User: The target is a lipocalin-like domain-containing protein from Flavobacteriaceae.

Target sequence: MSKTIQIVVILVIAIFNQSCSDDDFFIDNINETFVDGQWELINSTENGTAITLTDCDKMSTIEFIDSSDEAIIATYNLIADDCEMTTNSTETYTITINTLTITNNLVYEIRIENEQTLVLTSTQNDISVVDTYNRL

Starting minibinder: SEEEAKELKEIIKELIELLKEVAKAGDKEAFKKLAKIVIMLAKIYRAYDRKEAREFMKEVNRMYMKFMEEHQ

Backbone model:
Amino acid sequence: MSKTIQIVVILVIAIFNQSCSDDDFFIDNINETFVDGQWELINSTENGTAITLTDCDKMSTIEFIDSSDEAIIATYNLIADDCEMTTNSTETYTITINTLTITNNLVYEIRIENEQTLVLTSTQNDISVVDTYNRL
Amino acid sequence: SEEEAKELKEIIKELIELLKEVAKAGDKEAFKKLAKIVIMLAKIYRAYDRKEAREFMKEVNRMYMKFMEEHQ
Repeated sequence: MSKTIQIVVILVIAIFNQSCSDDDFFIDNINETFVDGQWELINSTENGTAITLTDCDKMSTIEFIDSSDEAIIATYNLIADDCEMTTNSTETYTITINTLTITNNLVYEIRIENEQTLVLTSTQNDISVVDTYNRL
Repeated sequence: SEEEAKELKEIIKELIELLKEVAKAGDKEAFKKLAKIVIMLAKIYRAYDRKEAREFMKEVNRMYMKFMEEHQ
């Protein structure tokens, strides 16, 4: 029996021991697979109310690098008429089903629509924040 | 090894073709099980070719989303 066939047999056995639902398995894989790449901020809401974003705010990006499990977060804000990078960090990320965790306790609900739209939902000081990104 | 990678790649490709036929048949449970197997094999294949493994998984995920939309 080839090594590849042995791997397939082991995999089938592992499937029978899995406790996740089928829906959770596919949600998890969709998010892990399509999150890779660079995303630009296009919309933000707080408790369902749209926040007006400046052109500077819309320069903000998150890049997910699958090869190293890293998220590069670059946030830009308008400060006294100057567009300034206010965050520039490289963090480790993990995805479990529909939860995205970035190092230092940043926890989001993640949703990816049509491979092109990334929606991150969090609660910050009892405020529901929804940030929407487009794939670059 | 290179031989193991080639065998796994060919198995994944064959199972993707079978997955297309299962989708046409509309067998939801068979589709989900086979798609799951292909995705897990692609995750193992990542050790040999990360980019190609990701493309296999994207293809299966696209098939899954289309199938579930059509067979709600």

Reply: All structures and binding changes discussed here are computational predictions, not observations.

User: True or false: the K36M/M57K variant is predicted to bind less tightly than the starting design.

Reply: False; it is predicted to bind more tightly. In binder helix 2, Met36 gives up lysine's salt bridge to target Asp22 and hydrogen bond to Gln18, but stays against Ile15 and Phe25 and adds Phe26, a nonpolar patch that plausibly suits it. In helix 3, Lys57 rests against target Thr33, which methionine only grazed. Neither mutation can be credited alone, and both enter the working design.

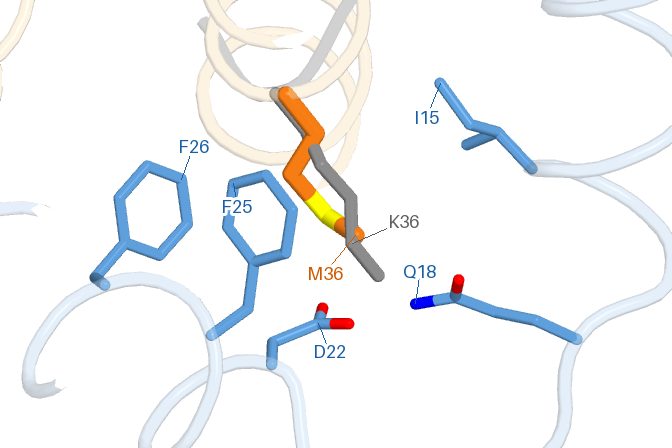
K36M near target Ile15, Asp22, Phe25 and Phe26, with the old side chain gray, the new one orange and target residues blue. Throughout, dashed lines are the polar contacts of just the one model drawn; the text counts only contacts that most of the models share.

User: Will I11E let the binder engage the target more strongly?

Reply: No, about as strongly in the model. In binder helix 1, Ile11 touches target Thr4 and Val8, while glutamate keeps only Thr4. That nonpolar contact seems to matter little, and Ile11 stays.

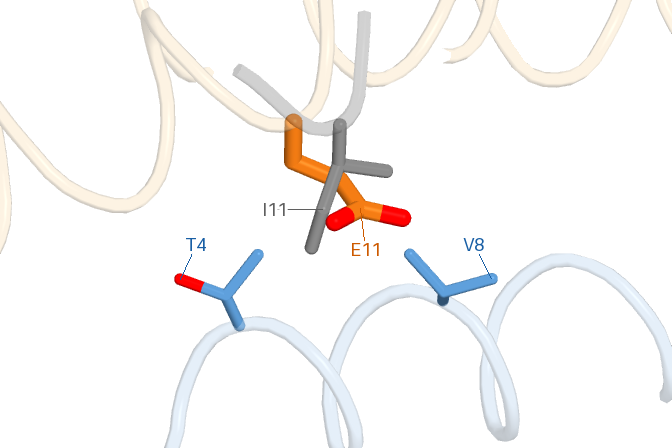
I11E beside target Thr4 and Val8.

User: Compare the N61L variant with the working design: which is expected to bind more tightly?

Reply: The N61L variant. In binder helix 3, Asn61 lies against target Ile30 and Phe34 and hydrogen-bonds to Thr33. Leucine loses that bond but nestles against all of them and Asn29. Its branched, nonpolar side chain probably fits this largely hydrophobic site better. It joins the working design.

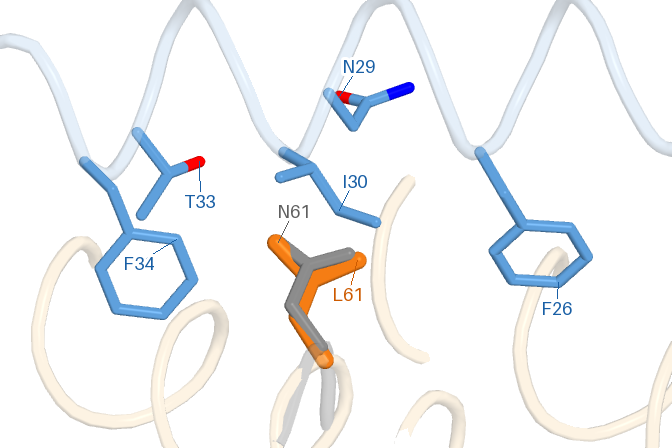
N61L among target Asn29, Ile30, Thr33 and Phe34.

User: True or false: K43Y/R62S is predicted to weaken binding.

Reply: True. In binder helix 2, Tyr43 loses lysine's hydrogen bond to target Asn29 and finds no lasting partner. In helix 3, Ser62 replaces arginine's salt bridge to target Glu115 with a hydrogen bond. Either loss could be responsible, and neither mutation is kept.

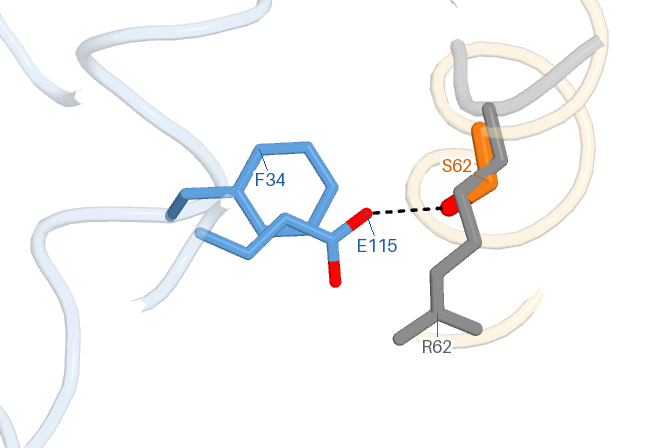
R62S with target Phe34 and Glu115.

User: Will I39L/L61D strengthen the interaction?

Reply: No, predicted binding is far weaker. Binder Leu39, in helix 2, meets target Phe25, Phe26 and Asn29 just as isoleucine does. Asp61 hydrogen-bonds to target Thr33 but puts a charge against Ile30 and Phe34. Burying a carboxylate is costly, so it is the likelier culprit, though the pair is not separated. Both are dropped.

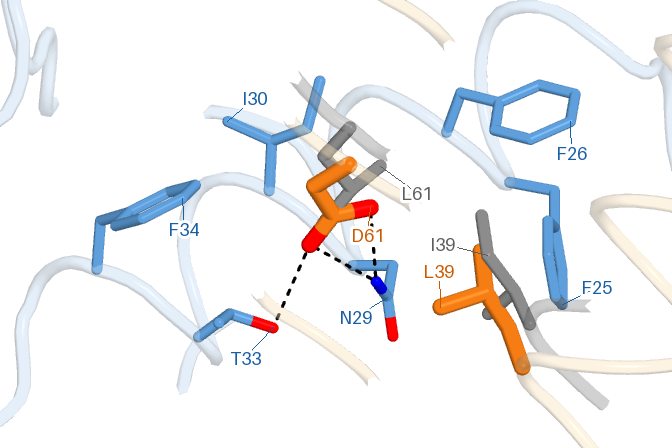
L61D and I39L near target Phe25, Phe26, Ile30, Thr33 and Phe34.

User: Which should bind more tightly, the K32R/M40I variant or the working design?

Reply: Neither; they look equivalent in the model. In binder helix 2, Arg32 keeps lysine's salt bridge to target Asp23 and adds Asp22, but leaves Phe26. Ile40 retains methionine's contacts with target Leu11 and Phe25 but loses Ile15. Gains and losses may cancel, and the working design stands.

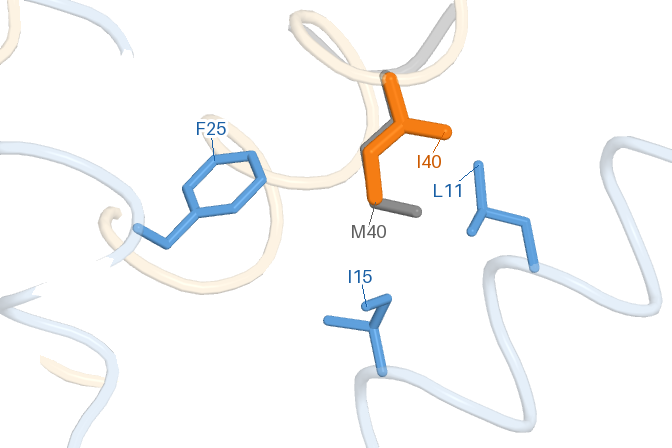
M40I beside target Leu11, Ile15 and Phe25.

User: True or false: the I37T variant is expected to bind less tightly.

Reply: False; predicted binding is roughly equal. Ile37, in binder helix 2, leans on target Val12 and Ile15, whereas the smaller, more polar threonine only brushes Val12 and Phe16. This packing appears dispensable, but Ile37 remains.

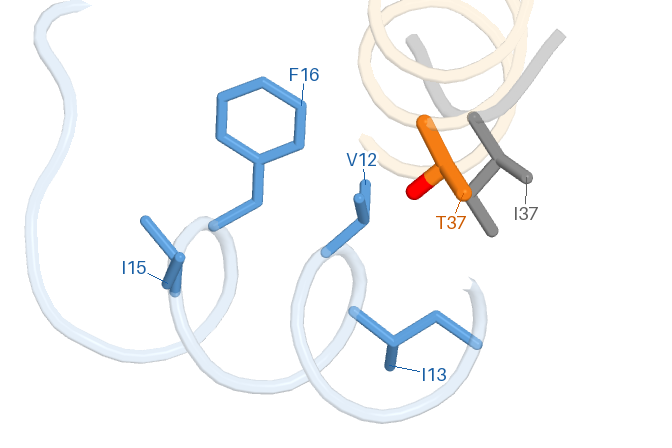
I37T near target Val12, Ile15 and Phe16.

User: Will F31V/K43N give the binder a firmer hold?

Reply: Yes, a firmer one is predicted. Both mutations lie in binder helix 2. Position 31 has no stable target contact before or after, and Asn43 hydrogen-bonds to target Asn29 as lysine did, so local contacts do not explain the gain. Elsewhere, binder Arg50 gains a salt bridge to target Asp69 and binder Lys57 a hydrogen bond to Asn29, while some other contacts lapse. The interface may have resettled, and both mutations are carried forward.

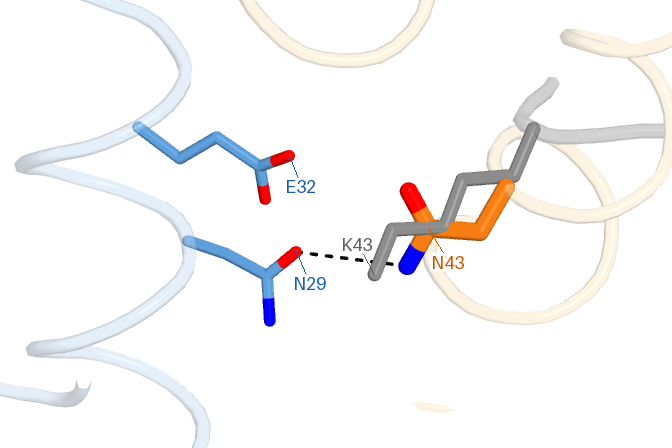
K43N with target Asn29 and Glu32.

User: Compare E4T/I11M with the working design: which is predicted to bind more tightly?

Reply: Neither has the edge. In binder helix 1, Thr4 gives up glutamate's hydrogen bond to target Thr4 and contact with Ile5, touching Lys3 instead. Binder position 11 moves from target Met1, its current partner, to Val8. These contacts seem interchangeable, and neither mutation is adopted.

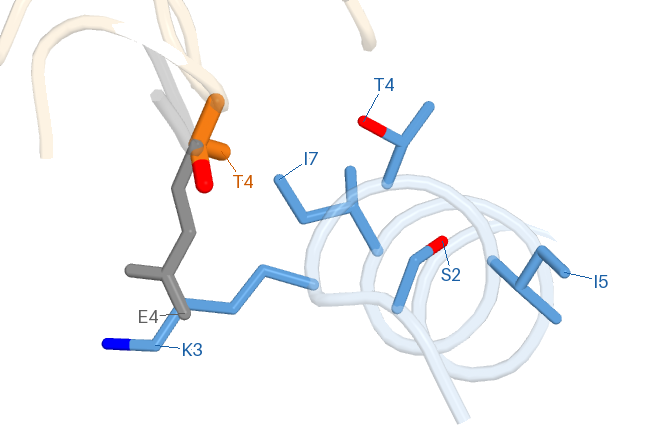
E4T near target Lys3, Thr4 and Ile5.

User: True or false: combining I11E/I37T lowers predicted binding.

Reply: False; it stays about level. Binder Glu11 loses isoleucine's contact with target Met1, and Thr37 loses what is by now only a glancing touch on target Val12 and Phe16. With neither holding the target, both positions look peripheral. The working design is unchanged.

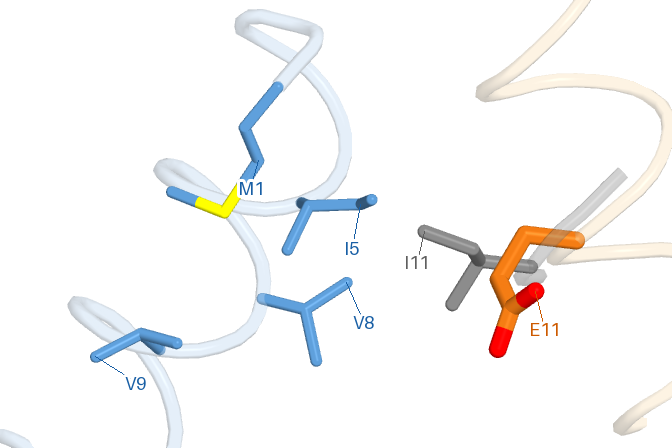
I11E with target Met1, Ile5, Val8 and Val9.

User: Will the reversion M36K let the binder engage more strongly?

Reply: No, about as strongly by prediction. Binder Met36 covers target Phe16, Asp22, Phe25 and Phe26; lysine keeps Phe25 and restores the Asp22 salt bridge. Charge pairing apparently compensates for lost packing. This hints that M57K mattered in the first round, though the surrounding design has since changed. Met36 stays.

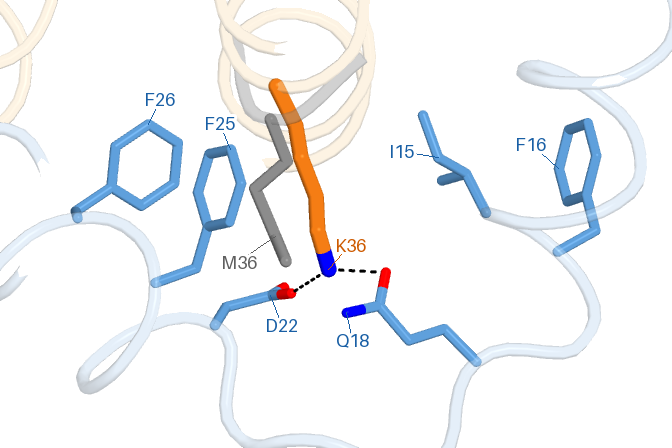
M36K among target Phe16, Asp22, Phe25 and Phe26.

User: Which does the model favor, L41V or the working design?

Reply: Neither; their predicted binding is similar. In binder helix 2, Leu41 sits against target Val9 and Val12, while the shorter valine scarcely reaches Val8 and Leu11. Close packing here seems optional, and Leu41 is retained.

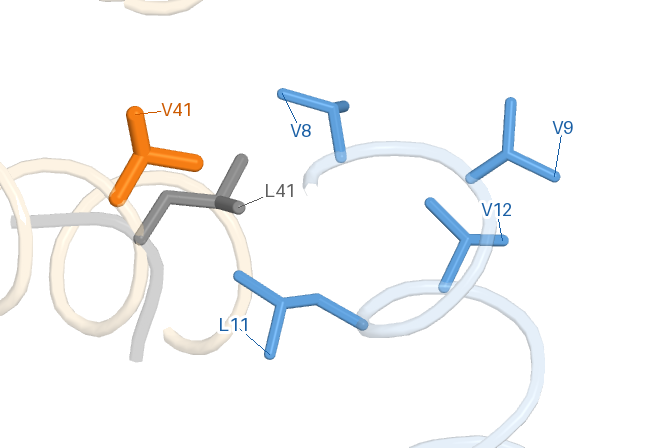
L41V near target Val8, Val9, Leu11 and Val12.

User: True or false: K32I/I44T is expected to loosen binding.

Reply: False; the prediction hardly moves. In binder helix 2, Ile32 still touches target Asp22 and Phe26 but cannot form lysine's salt bridge. Thr44 trades isoleucine's contact with target Val8 for a faint touch on Ile7 and Leu11. Neither lost interaction looks essential, and the pair is set aside.

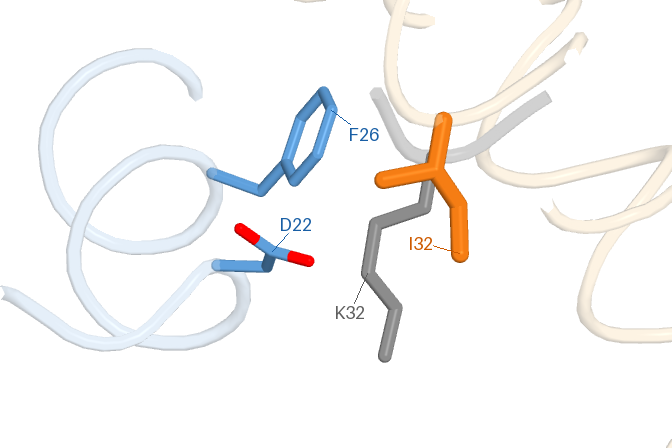
K32I beside target Asp22 and Phe26.

User: Will K33V/M40H tighten the interaction?

Reply: No, modelled binding is about the same. In binder helix 2, Val33 loses lysine's contact with target Phe16 and just skims Ile15. His40 keeps methionine's contact with target Phe25 and swaps Val12 for Leu11 and Ile15, so a ring seems acceptable there. Neither is kept.

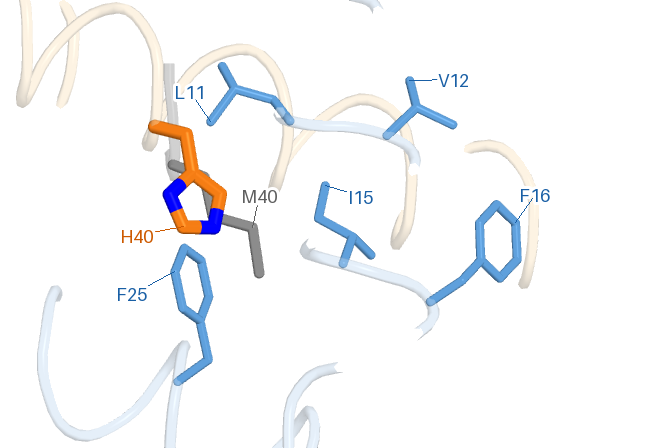
M40H among target Leu11, Val12, Ile15 and Phe25.

User: Compare R62A with the working design: which is expected to bind more tightly?

Reply: The working design. Binder Arg62 lies along Glu115, in a target loop, and forms a salt bridge with it; alanine is uncharged and almost out of reach. This lone mutation suggests the pairing matters, consistent with the earlier decline involving Ser62. Arg62 stays.

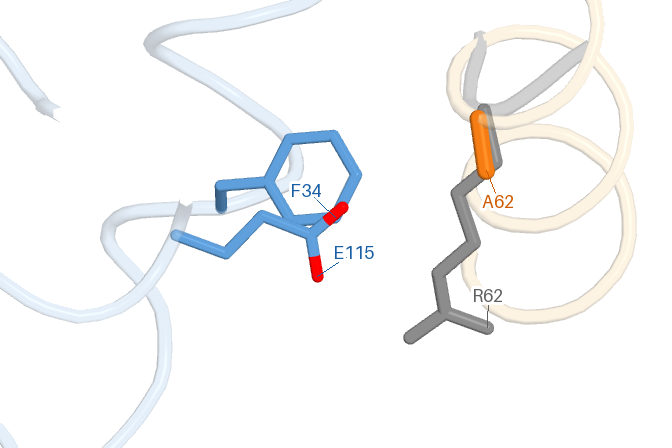
R62A with target Phe34 and Glu115.

User: True or false: I11V weakens predicted binding.

Reply: False; it is roughly unchanged. Binder Val11 touches target Met1 just as isoleucine does, fitting this position's tolerance so far. The working design keeps Ile11.

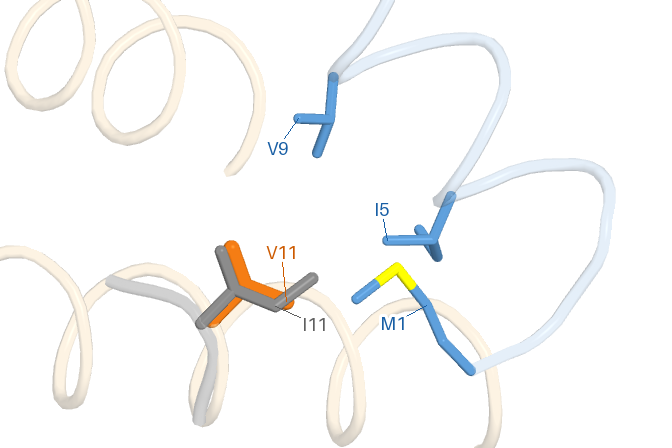
I11V near target Met1, Ile5 and Val9.

User: Will L61M let the binder engage the target more strongly?

Reply: No, less strongly in the prediction. Binder Met61 keeps leucine's contacts with target Asn29, Ile30 and Phe34, but exchanges Thr33 for Phe26. Binder Asn43 and Lys57 also lose their hydrogen bonds to Asn29, despite new bonds from binder Arg54 to target Glu32 and Thr33. Shape probably matters here as well as hydrophobicity, and Leu61 stays.

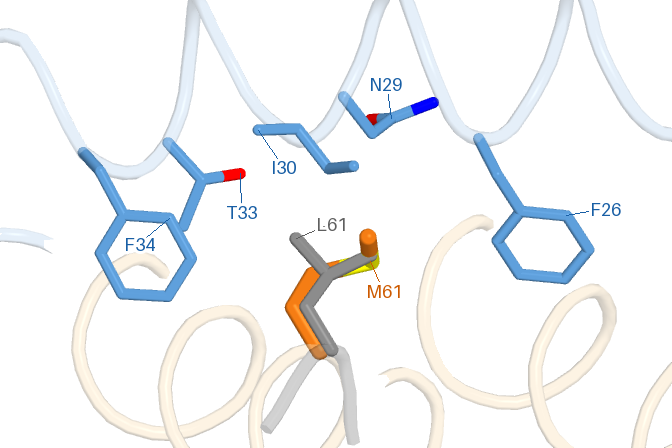
L61M among target Phe26, Asn29, Ile30, Thr33 and Phe34.

User: Which design comes out best overall?

Reply: The one carrying F31V/K36M/K43N/M57K/N61L. It is predicted to bind far better than the start, with a confidently modelled interface.

Final sequence: SEEEAKELKEIIKELIELLKEVAKAGDKEAVKKLAMIVIMLANIYRAYDRKEAREFKKEVLRMYMKFMEEHQ

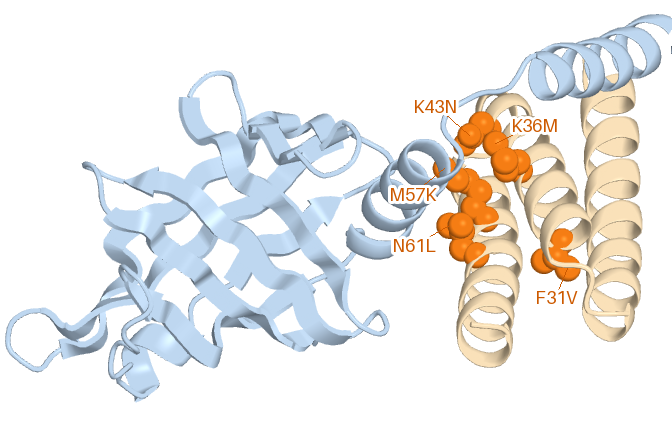
The final complex, with the target pale blue, the binder pale orange and side chains that differ from the start as orange spheres.

User: What does this target want from a binder?

Reply: The predictions favor a nonpolar core with polar partners around it, mainly from binder helices 2 and 3. The clearest preferences are leucine at binder position 61, against target Ile30 and Phe34, and arginine at 62, paired with target Glu115.

Binder Ala35, Met36, Ile39 and Tyr64 cover the patch around target Phe25 and Phe26, although lysine serves equally at 36. Binder Asn43 and Lys57 hydrogen-bond to target Asn29, while binder Arg46, Arg50 and Arg54 meet an acidic area formed by target Asp36, Asp66 and Asp69. The individual contributions of most of these are untested.

Binder positions 4, 11, 32, 33, 37, 40, 41 and 44 tolerate the substitutions tried, with no predicted gain. The predictions argue against asparagine, methionine and probably above all aspartate at 61, and against a short, uncharged side chain at 62.